The target is an antibiotic biosynthesis monooxygenase from Flavobacteriia, or possibly one domain of it. Its site spans a helical stretch, neighbouring strands and the loops beside them, mixing charged and nonpolar side chains.

Target sequence: MTTKVITRLVHLQITIDRCADFEAFVGPRMGRIAAQPGCLGVRLLHGQPGHYFTVSEWVEEKDLEAYRDSSLFAEIWPTVKPWFAAKAEAWTTTQIPF

The starting binder is an antibody Fv: VH: EVQLQESGPGLVKPSQSLSLTCTVTGYSISSNYYWNWLRQLPGNKLEWMGYINFLGYTYYNPSLKRRISITRDTSKNQFFLQLNSVTTEDTATYYCARMNDLFSYYIDYWGQGTSVTVSS VL: DIQMTQTTSSLSASLGDRVTISCRASQDILYKLNWYQQKPDGTVKLLIYYADDLDSGVPSRFSGSGSGTDYSLTISNLDQDDIATYFCQQSLGGLWTFGGGTKLEIK

A model of the two together, with the target as the first chain:
């Protein structure tokens, strides 16, 4: 079994009137996500109004799973879910070498 | 629309291997998600058996790890269950399913189920 | 292993009623609780994921709630189409387990 670095992509649509709340809540917490065991980095990106992306990298899939099972995850996602304008989307990917 | 359909023999003798196929339409099994096998044992006991993910990596229920193998054929958009050395305790309805991993793992599409009896 | 308990194995109710189905976990599962509907013909559908998120196309008369070890599925305005067995399932950790099911009958 080989360890594979993974990239987790998440797309969130936040209702326009809650975007400031979302950024104020999630922004300061990004450092705690980056500090999770096996996290190699995380970015919070803003696109079109109301569209946010997180891009995170993990040593392997079990580290992402451990983050999703963490009390930090349970602090963040129930708080932001009521602000969603649409169903969130996510992808777990690996790099194709070239 | 995503659909999953199980197929395979409905009767297997003890000590032999159980082999099932899940045929997926409406979504490529190599594009995303986790492709699972589950079973419902007598008494409404649902049991997660294992998955093969969109990259081909497998993960199995520890109680079955020595007997289970999940494989796939992406050109046919199919994935397969093999359960070795079956006993009558493996008599169940078997489901294939797609699992999403957004905020947590959850199954968003189930196959219709196929009944398998292990009997001499 | 995390044990999931649905203490009520069957319920009988009338059309238009409101029912609540309970599910208890042997430890805190941090909202990682899903609900599935199994029809009498054996077909299964997702209703609720992550404790209270409704799957696309599921009627709004279904709702989920709970935290910690205690979770509930509420069905309002019961319809004939709701005759089914309802299962909870936890997705914390790497071994996902189901409750024993609650069979709902319409009298």
């Amino acid at each position: 079994m080989t360890t594979k670095v993974i990239t987790r992509l998440v797309h969130l649509q936040i209702t326009i009137d809650r975007c400031a709340d979302f950024e104020a809540f999630v922004g300061p917490r990004m450092g705690r996500i980056a500090a999770q065991p096996g996290c190699l980095g995380v970015r919070l990106l803003h696109g079109q109004p109301g569209h946010y992306f997180t891009v995170s990298e993990w040593v392997e899939e079990k580290d992402l799973e451990a983050y999703r099972d963490s009390s930090l995850f349970a602090e963040i996602w129930p708080t932001v879910k009521p602000w969603f304008a649409a169903k969130a989307e996510a992808w777990t990917t690996t790099q194709i070498p070239f | 629309e995503v659909q999953l359909q199980e197929s395979g023999p409905g009767l297997v003798k003890p000590s032999q291997s159980l082999s099932l196929t899940c045929t997926v339409t409406g979504y490529s099994i190599s594009s995303n998600y986790y492709w699972n096998w589950l079973r419902q044992l007598p008494g409404n006991k649902l049991e997660w058996m294992g998955y093969i993910n969109f990259l081909g990596y497998t993960y199995y229920n520890p109680s079955l790890k020595r007997r289970i193998s999940i494989t796939r054929d992406t050109s046919k958009n199919q994935f397969f269950l093999q359960l070795n050395s079956v006993t009558t305790e493996d008599t169940a309805t078997y489901y294939c399913a797609r699992m999403n991993d957004l905020f947590s793992y959850y199954i968003d599409y189930w196959g219709q189920g196929t009944s398998v009896t292990v009997s001499s | 292993d995390i044990q999931m308990t649905q203490t009520t194995s069957s319920l009988s109710a009338s059309l238009g009623d409101r029912v609540t189905i309970s599910c208890r976990a042997s430890q805190d599962i941090l909202y990682k609780l899903n609900w599935y509907q199994q029809k009498p013909d054996g077909t299964v559908k997702l209703l609720i994921y992550y404790a209270d998120d409704l799957d696309s196309g599921v009627p709004s008369r279904f709702s989920g709630s709970g935290s910690g070890t205690d979770y509930s599925l509420t069905i309002s305005n019961l319809d004939q189409d709701d005759i089914a067995t309802y299962f909870c399932q936890q997705s914390l950790g790497g071994l996902w387990t189901f409750g024993g099911g609650t069979k709902l009958e319409i009298k």

Numbering runs sequentially along each chain. Binder residues are marked heavy or light, and unmarked residues belong to the target. All structures and changes in binding here come from computation, not measurement. Each variant is compared with the parent sequence, the best design up to that point.

## Variant 1: heavy 34

Heavy p.Tyr34Gly is flagged as lowering predicted affinity. In CDR-H1, the tyrosine lies against Glu61 and hydrogen-bonds to it. Glycine can replace neither side-chain interaction and may loosen the loop, though the variant's pose is too uncertain to tell.

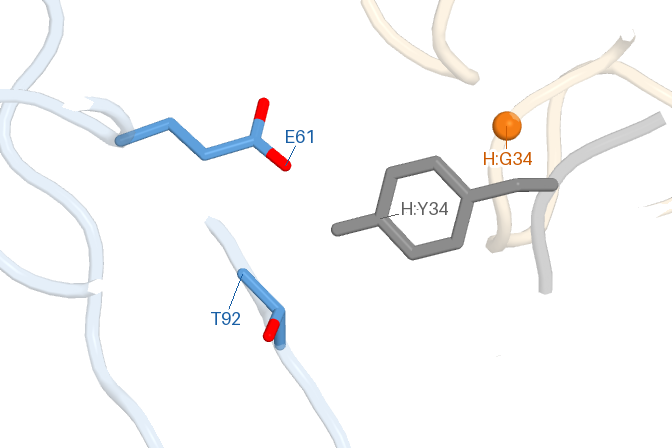
Heavy p.Tyr34Gly with Glu61 and Thr92, showing the old side chain in gray, the new in orange and target residues in blue. The close-ups each come from a single predicted structure, whose polar contacts are dashed; the description keeps to bonds found in a majority of the models.

## Variant 2: light 30

The way I read the prediction, light p.Leu30Ala is a loss for binding. This CDR-L1 leucine rests on Ala74. Alanine may be too short to reach, but no reliable pose emerges to check that.

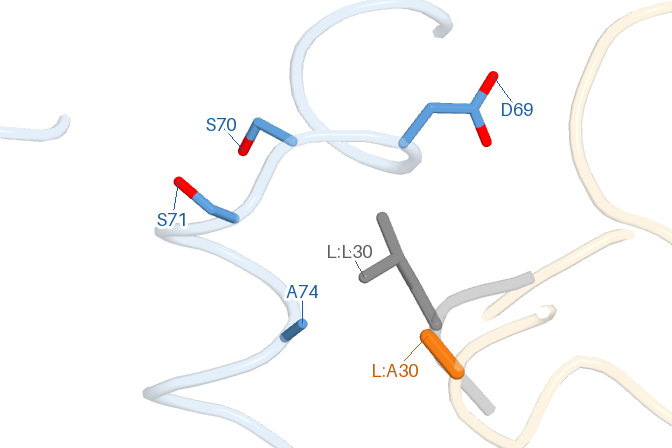
Light p.Leu30Ala with Asp69, Ser70, Ser71 and Ala74.

## Variant 3: heavy 103 and light 50

Together, heavy p.Phe103Tyr and light p.Tyr50Gln are expected to weaken binding greatly. Heavy Phe103, in CDR-H3, nestles among Phe73, Trp77, Phe84 and Ala88. Light Tyr50, in CDR-L2, covers Phe73, Pro78 and Lys81. Adding a hydroxyl to one ring and trading the other for an amide could both suit this greasy patch poorly. The pose is uncertain, and the two effects cannot be separated.

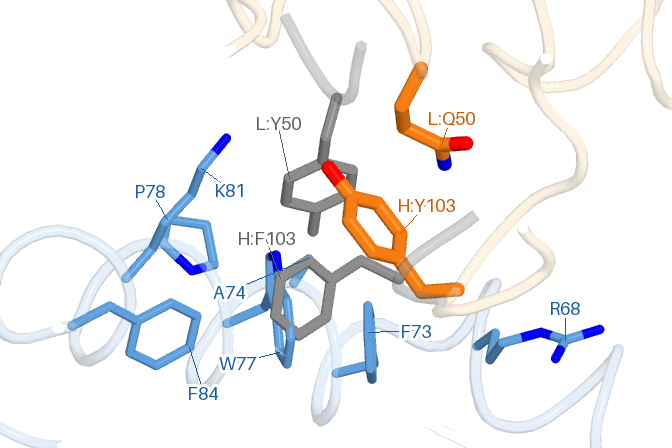
Heavy p.Phe103Tyr and light p.Tyr50Gln with Phe73, Trp77, Pro78, Lys81 and Phe84.

## Variant 4: heavy 59

In terms of predicted binding, heavy p.Tyr59Arg makes the binder far superior to the parent sequence. The CDR-H2 tyrosine has no lasting contact with the target, whereas arginine forms a salt bridge with Glu65. The gain probably comes from putting a long, positive side chain within reach of that acid. This replacement carries forward.

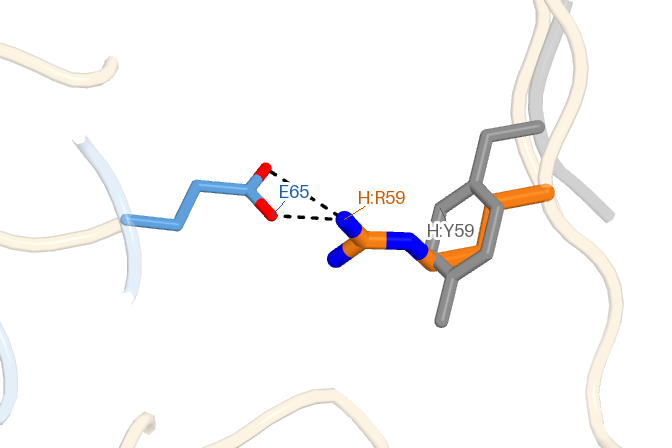
Heavy p.Tyr59Arg with Glu65.

## Variant 5: heavy 101

Assessed for binding, the heavy p.Asp101Thr variant is predicted to hold the target far less strongly than the parent sequence. This CDR-H3 aspartate forms salt bridges and backbone hydrogen bonds with Arg8 and Arg68. Threonine keeps only the backbone bond to Arg68. Losing the charge pairs apparently outweighs any relief from removing an acid near Glu61.

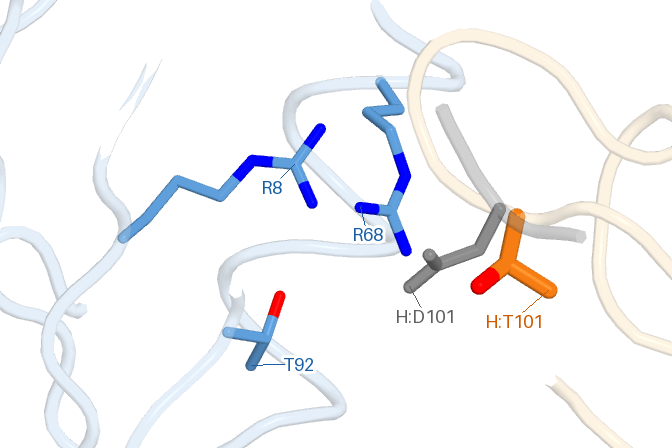
Heavy p.Asp101Thr with Arg8, Arg68 and Thr92.

## Variant 6: heavy 106

If I had to sum up the prediction for heavy p.Tyr106Glu in a word, it would be "worse". The CDR-H3 tyrosine only grazes Lys87, and glutamate finds no steady partner. Hydrogen bonds from heavy Leu102 to Arg8 and heavy Tyr105 to Glu65 disappear, so the ring may help support the loop.

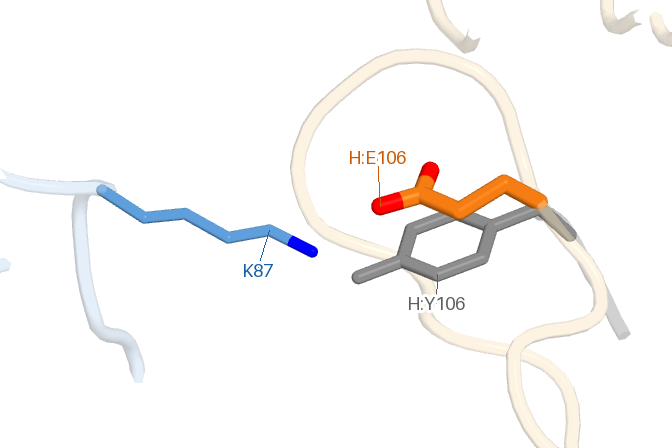
Heavy p.Tyr106Glu with Lys87.

## Variant 7: heavy 103

For heavy p.Phe103Leu, the predicted affinity flag points down. Leucine still reaches Phe73 and Trp77 but loses Phe84 and Ala88, while light Tyr50 slips off Lys81. Being nonpolar seems insufficient here, perhaps because a broad ring fills the space more completely.

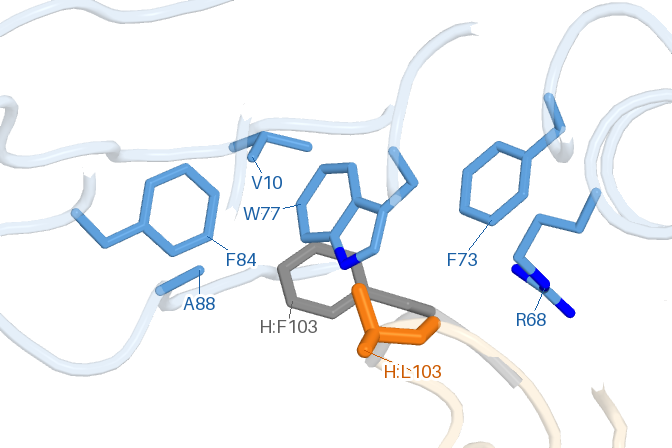
Heavy p.Phe103Leu with Phe73, Trp77, Phe84 and Ala88.

## Variant 8: light 52 and 53

I read light p.Asp52Trp with light p.Asp53Tyr as a large loss for predicted binding. Both CDR-L2 aspartates form salt bridges with Lys81, which bulky, neutral rings cannot do. That is a plausible cause, but the variant has no dependable pose and neither replacement is tested alone.

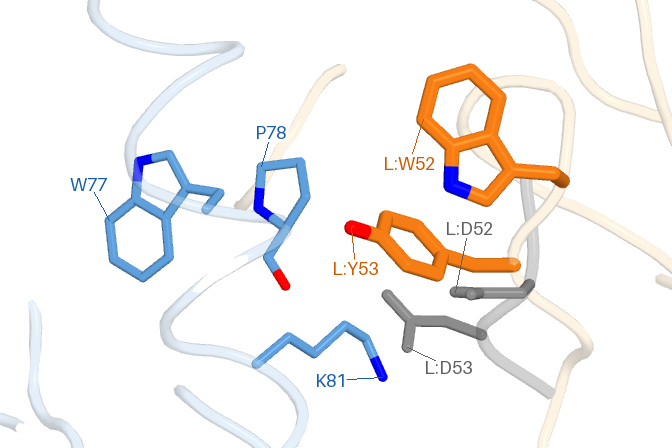
Light p.Asp52Trp and light p.Asp53Tyr with Trp77, Pro78 and Lys81.

## Variant 9: heavy 102 and light 30

Heavy p.Leu102Phe plus light p.Leu30Tyr is expected to weaken binding sharply. The heavy leucine, in CDR-H3, lies along Ala88, Glu89 and Ala90 and bonds to Arg8 through its backbone. The light leucine touches Ala74. Either ring might crowd its surroundings, but the model cannot place this variant well enough to say.

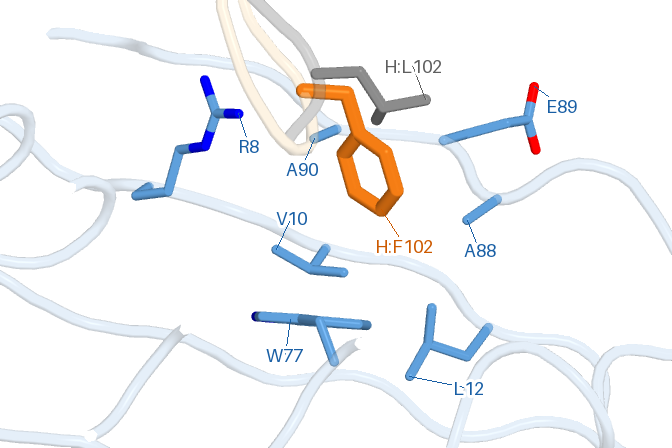
Heavy p.Leu102Phe with Arg8, Ala88, Glu89 and Ala90.

## Variant 10: heavy 101 and light 30

For binding the target, heavy p.Asp101Glu with light p.Leu30Lys is computed to be on par with the parent sequence. Glutamate loses the backbone hydrogen bonds but preserves both arginine salt bridges. Lysine still rests on Ala74, presumably using its hydrocarbon stem. Each seems to retain the useful feature of its predecessor, though neither carries forward.

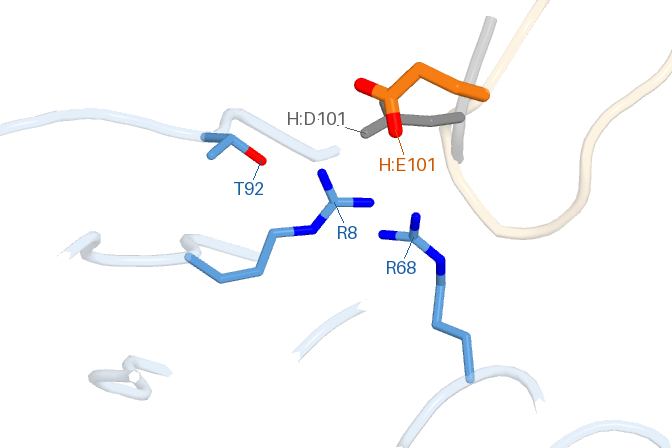
Heavy p.Asp101Glu with Arg8, Arg68 and Thr92.

## Variant 11: heavy 101 and 102

The variant combining heavy p.Asp101Gln and heavy p.Leu102Tyr binds far less strongly than the parent sequence in the model. Uncharged glutamine merely brushes Arg8 and Arg68. Tyrosine keeps the backbone bond to Arg8 and contact with Ala90, but loses Ala88 and Glu89. The missing salt bridges echo the threonine result, although the added ring may share the blame.

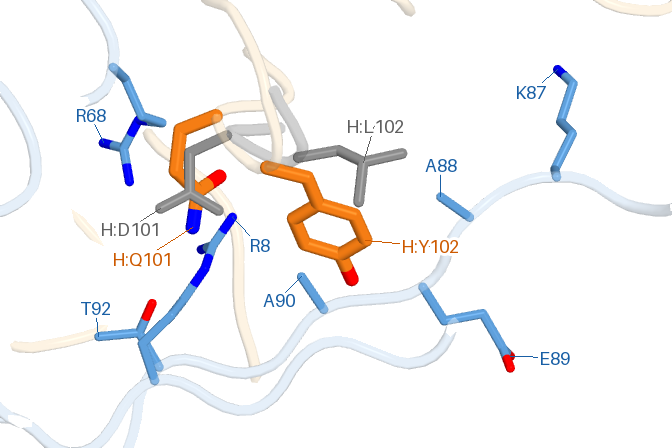
Heavy p.Asp101Gln and heavy p.Leu102Tyr with Arg8, Arg68, Ala88, Glu89 and Ala90.

## Variant 12: heavy 57 and 102

My one-word summary of the prediction for heavy p.Tyr57Asp with heavy p.Leu102Asp is "better". In CDR-H2, heavy 57 goes from no stable contact to an unpromising spot near the like-charged Glu61. Heavy Asp102 keeps the backbone bond to Arg8 and contact with Ala90, giving up Ala88 and Glu89.

Heavy Phe103 trades Phe84 for Val10, Glu89 and Ala90, but it does so in the previous variant too. The contacts therefore leave this gain unexplained. Both replacements carry forward, with neither credited individually.

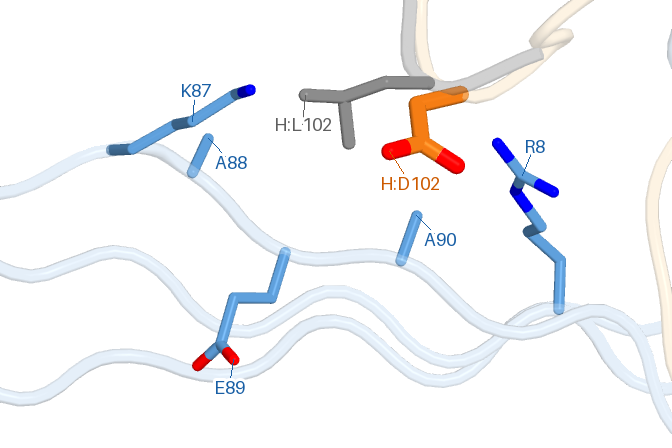
Heavy p.Leu102Asp with Arg8, Ala88, Glu89 and Ala90.

## Variant 13: heavy 105

Heavy p.Tyr105Glu is flagged as raising predicted affinity. The CDR-H3 tyrosine hydrogen-bonds to Glu65 and Arg68 in the starting design. Glutamate instead forms a salt bridge with Arg68, which apparently outweighs sitting near the negative Asp69. It joins the parent sequence.

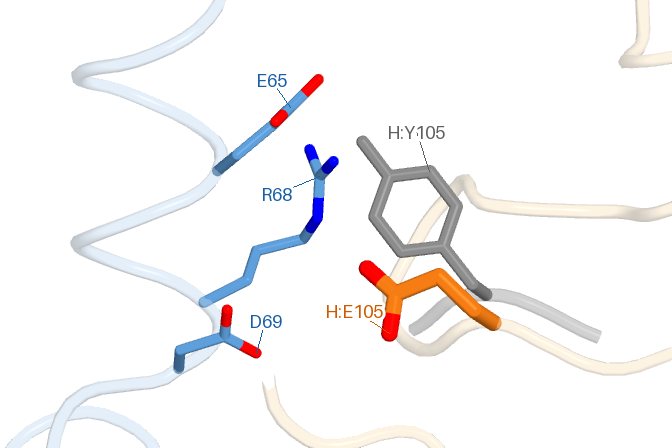
Heavy p.Tyr105Glu with Glu65, Arg68 and Asp69.

## Variant 14: light 30 and 92

As I see the prediction, light p.Leu30Arg with light p.Leu92Phe is a non-event for binding. Arginine keeps Ala74, adds Ser70 and Ser71, and hydrogen-bonds to the Asp69 backbone. In CDR-L3, phenylalanine leans on Asp69 just as leucine does. The extra contacts bring no net benefit, and the parent sequence stays.

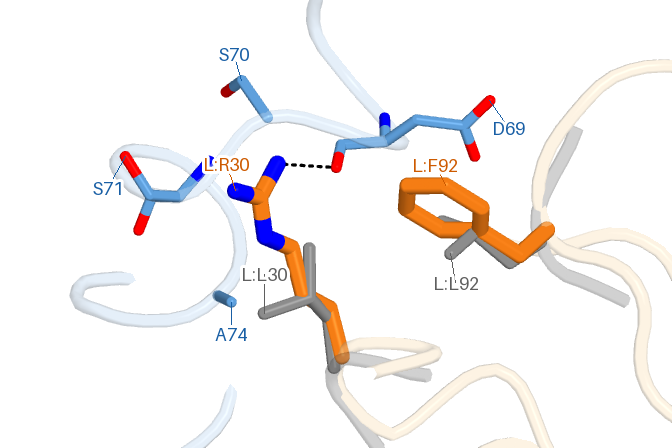
Light p.Leu30Arg and light p.Leu92Phe with Asp69, Ser70, Ser71 and Ala74.

## Variant 15: heavy 101 and light 31

Heavy p.Asp101Glu with light p.Tyr31Phe is expected to leave binding about as it is. In this parent sequence, heavy Asp101 bridges only to Arg68, and glutamate preserves that link. In CDR-L1, phenylalanine retains the tyrosine's contact with Pro78 but loses Ala74. Keeping the charge and the ring seems sufficient, though neither replacement is adopted.

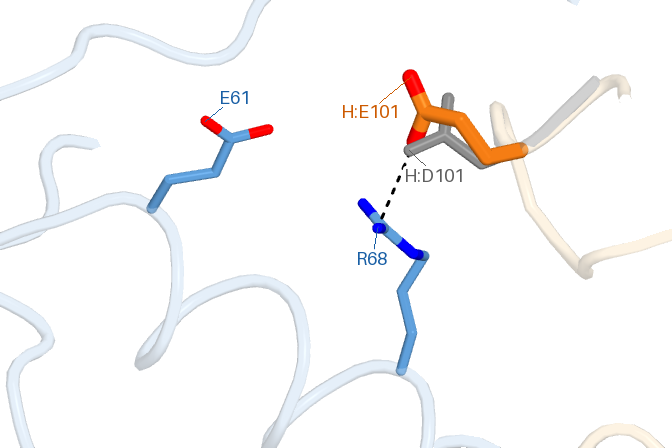
Heavy p.Asp101Glu with Glu61 and Arg68.

## Variant 16: light 50 and 92

In modelled binding, light p.Tyr50Ser with light p.Leu92Thr leaves the binder far inferior to the parent sequence. Light Tyr50 now spans Phe73, Trp77, Pro78 and Lys81, whereas serine offers only a backbone hydrogen bond to Lys81. Threonine loses the leucine's hold on Asp69. Both smaller side chains give up packing, so either could contribute.

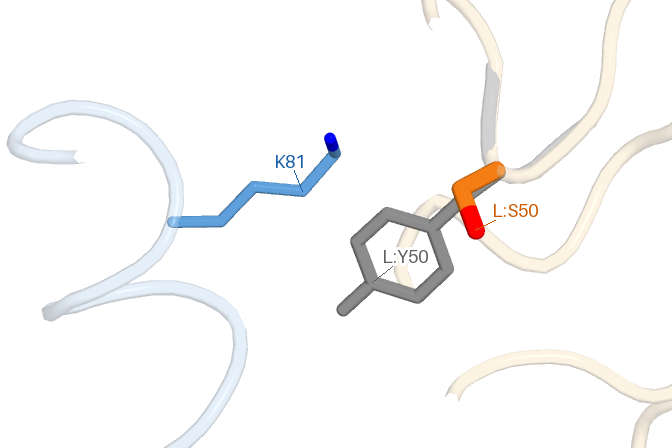
Light p.Tyr50Ser with Lys81, the old binder laid onto the new pose.

## Variant 17: light 50

The light p.Tyr50Val variant is predicted to bind much less strongly than the parent sequence. Valine scarcely reaches Lys81 and misses the tyrosine's other three partners, while light Tyr31 loses Ala74. This single replacement suggests that the position needs a large ring, consistent with the glutamine and serine variants.

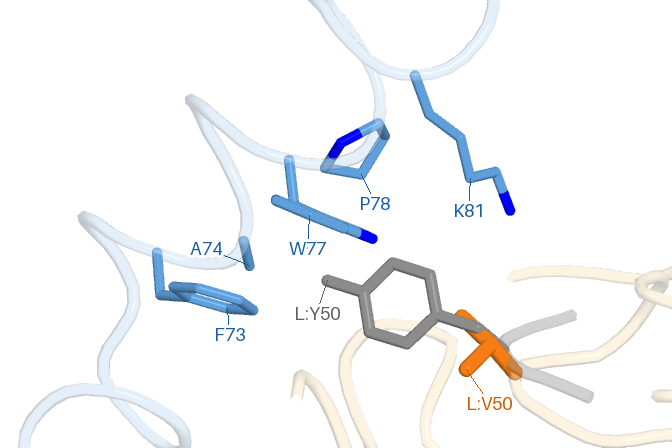
Light p.Tyr50Val with Phe73, Ala74, Trp77, Pro78 and Lys81.

## What this target wants

The best design is variant 13, carrying heavy p.Tyr57Asp, p.Tyr59Arg, p.Leu102Asp and p.Tyr105Glu. It is predicted to bind far better than the starting design, with a confidently modelled interface.

Final sequence: VH: EVQLQESGPGLVKPSQSLSLTCTVTGYSISSNYYWNWLRQLPGNKLEWMGYINFLGDTRYNPSLKRRISITRDTSKNQFFLQLNSVTTEDTATYYCARMNDDFSEYIDYWGQGTSVTVSS VL: DIQMTQTTSSLSASLGDRVTISCRASQDILYKLNWYQQKPDGTVKLLIYYADDLDSGVPSRFSGSGSGTDYSLTISNLDQDDIATYFCQQSLGGLWTFGGGTKLEIK

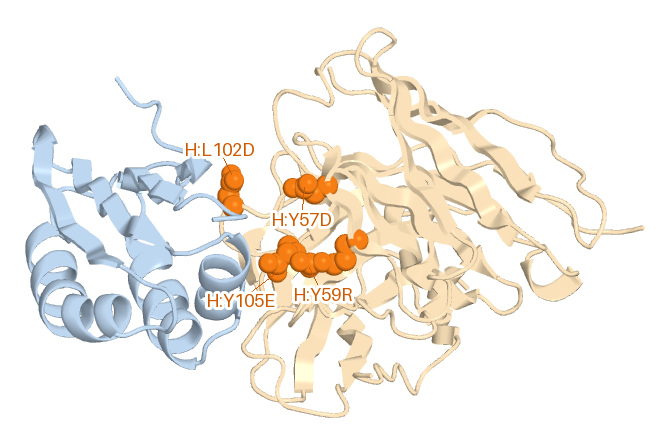
The final complex, with the target in pale blue, the binder in pale orange and side chains that differ from the start as orange spheres.

The predictions favor matched charges: arginine at heavy 59 for Glu65, and acids at heavy 101 and 105 for Arg68. They also support keeping the aspartates at light 52 and 53 for Lys81, and those at heavy 57 and 102, although each set is tested only as a pair.

On the nonpolar surface, they favor phenylalanine at heavy 103, against Val10, Trp77 and Ala88 to Ala90, and tyrosine at light 50, across Phe73, Trp77, Pro78 and Lys81. Light 30 seems to need enough length to reach Ala74, with leucine, lysine and arginine all serving.

The changes to avoid, on these predictions, are neutralizing heavy 101, shrinking the rings at heavy 103 or light 50, and cutting light 30 down to alanine. Rings at heavy 102 are suspect, though seen only alongside other replacements. The tyrosines at heavy 34 and 106 also appear worth keeping, even though neither contacts the target steadily in the final model.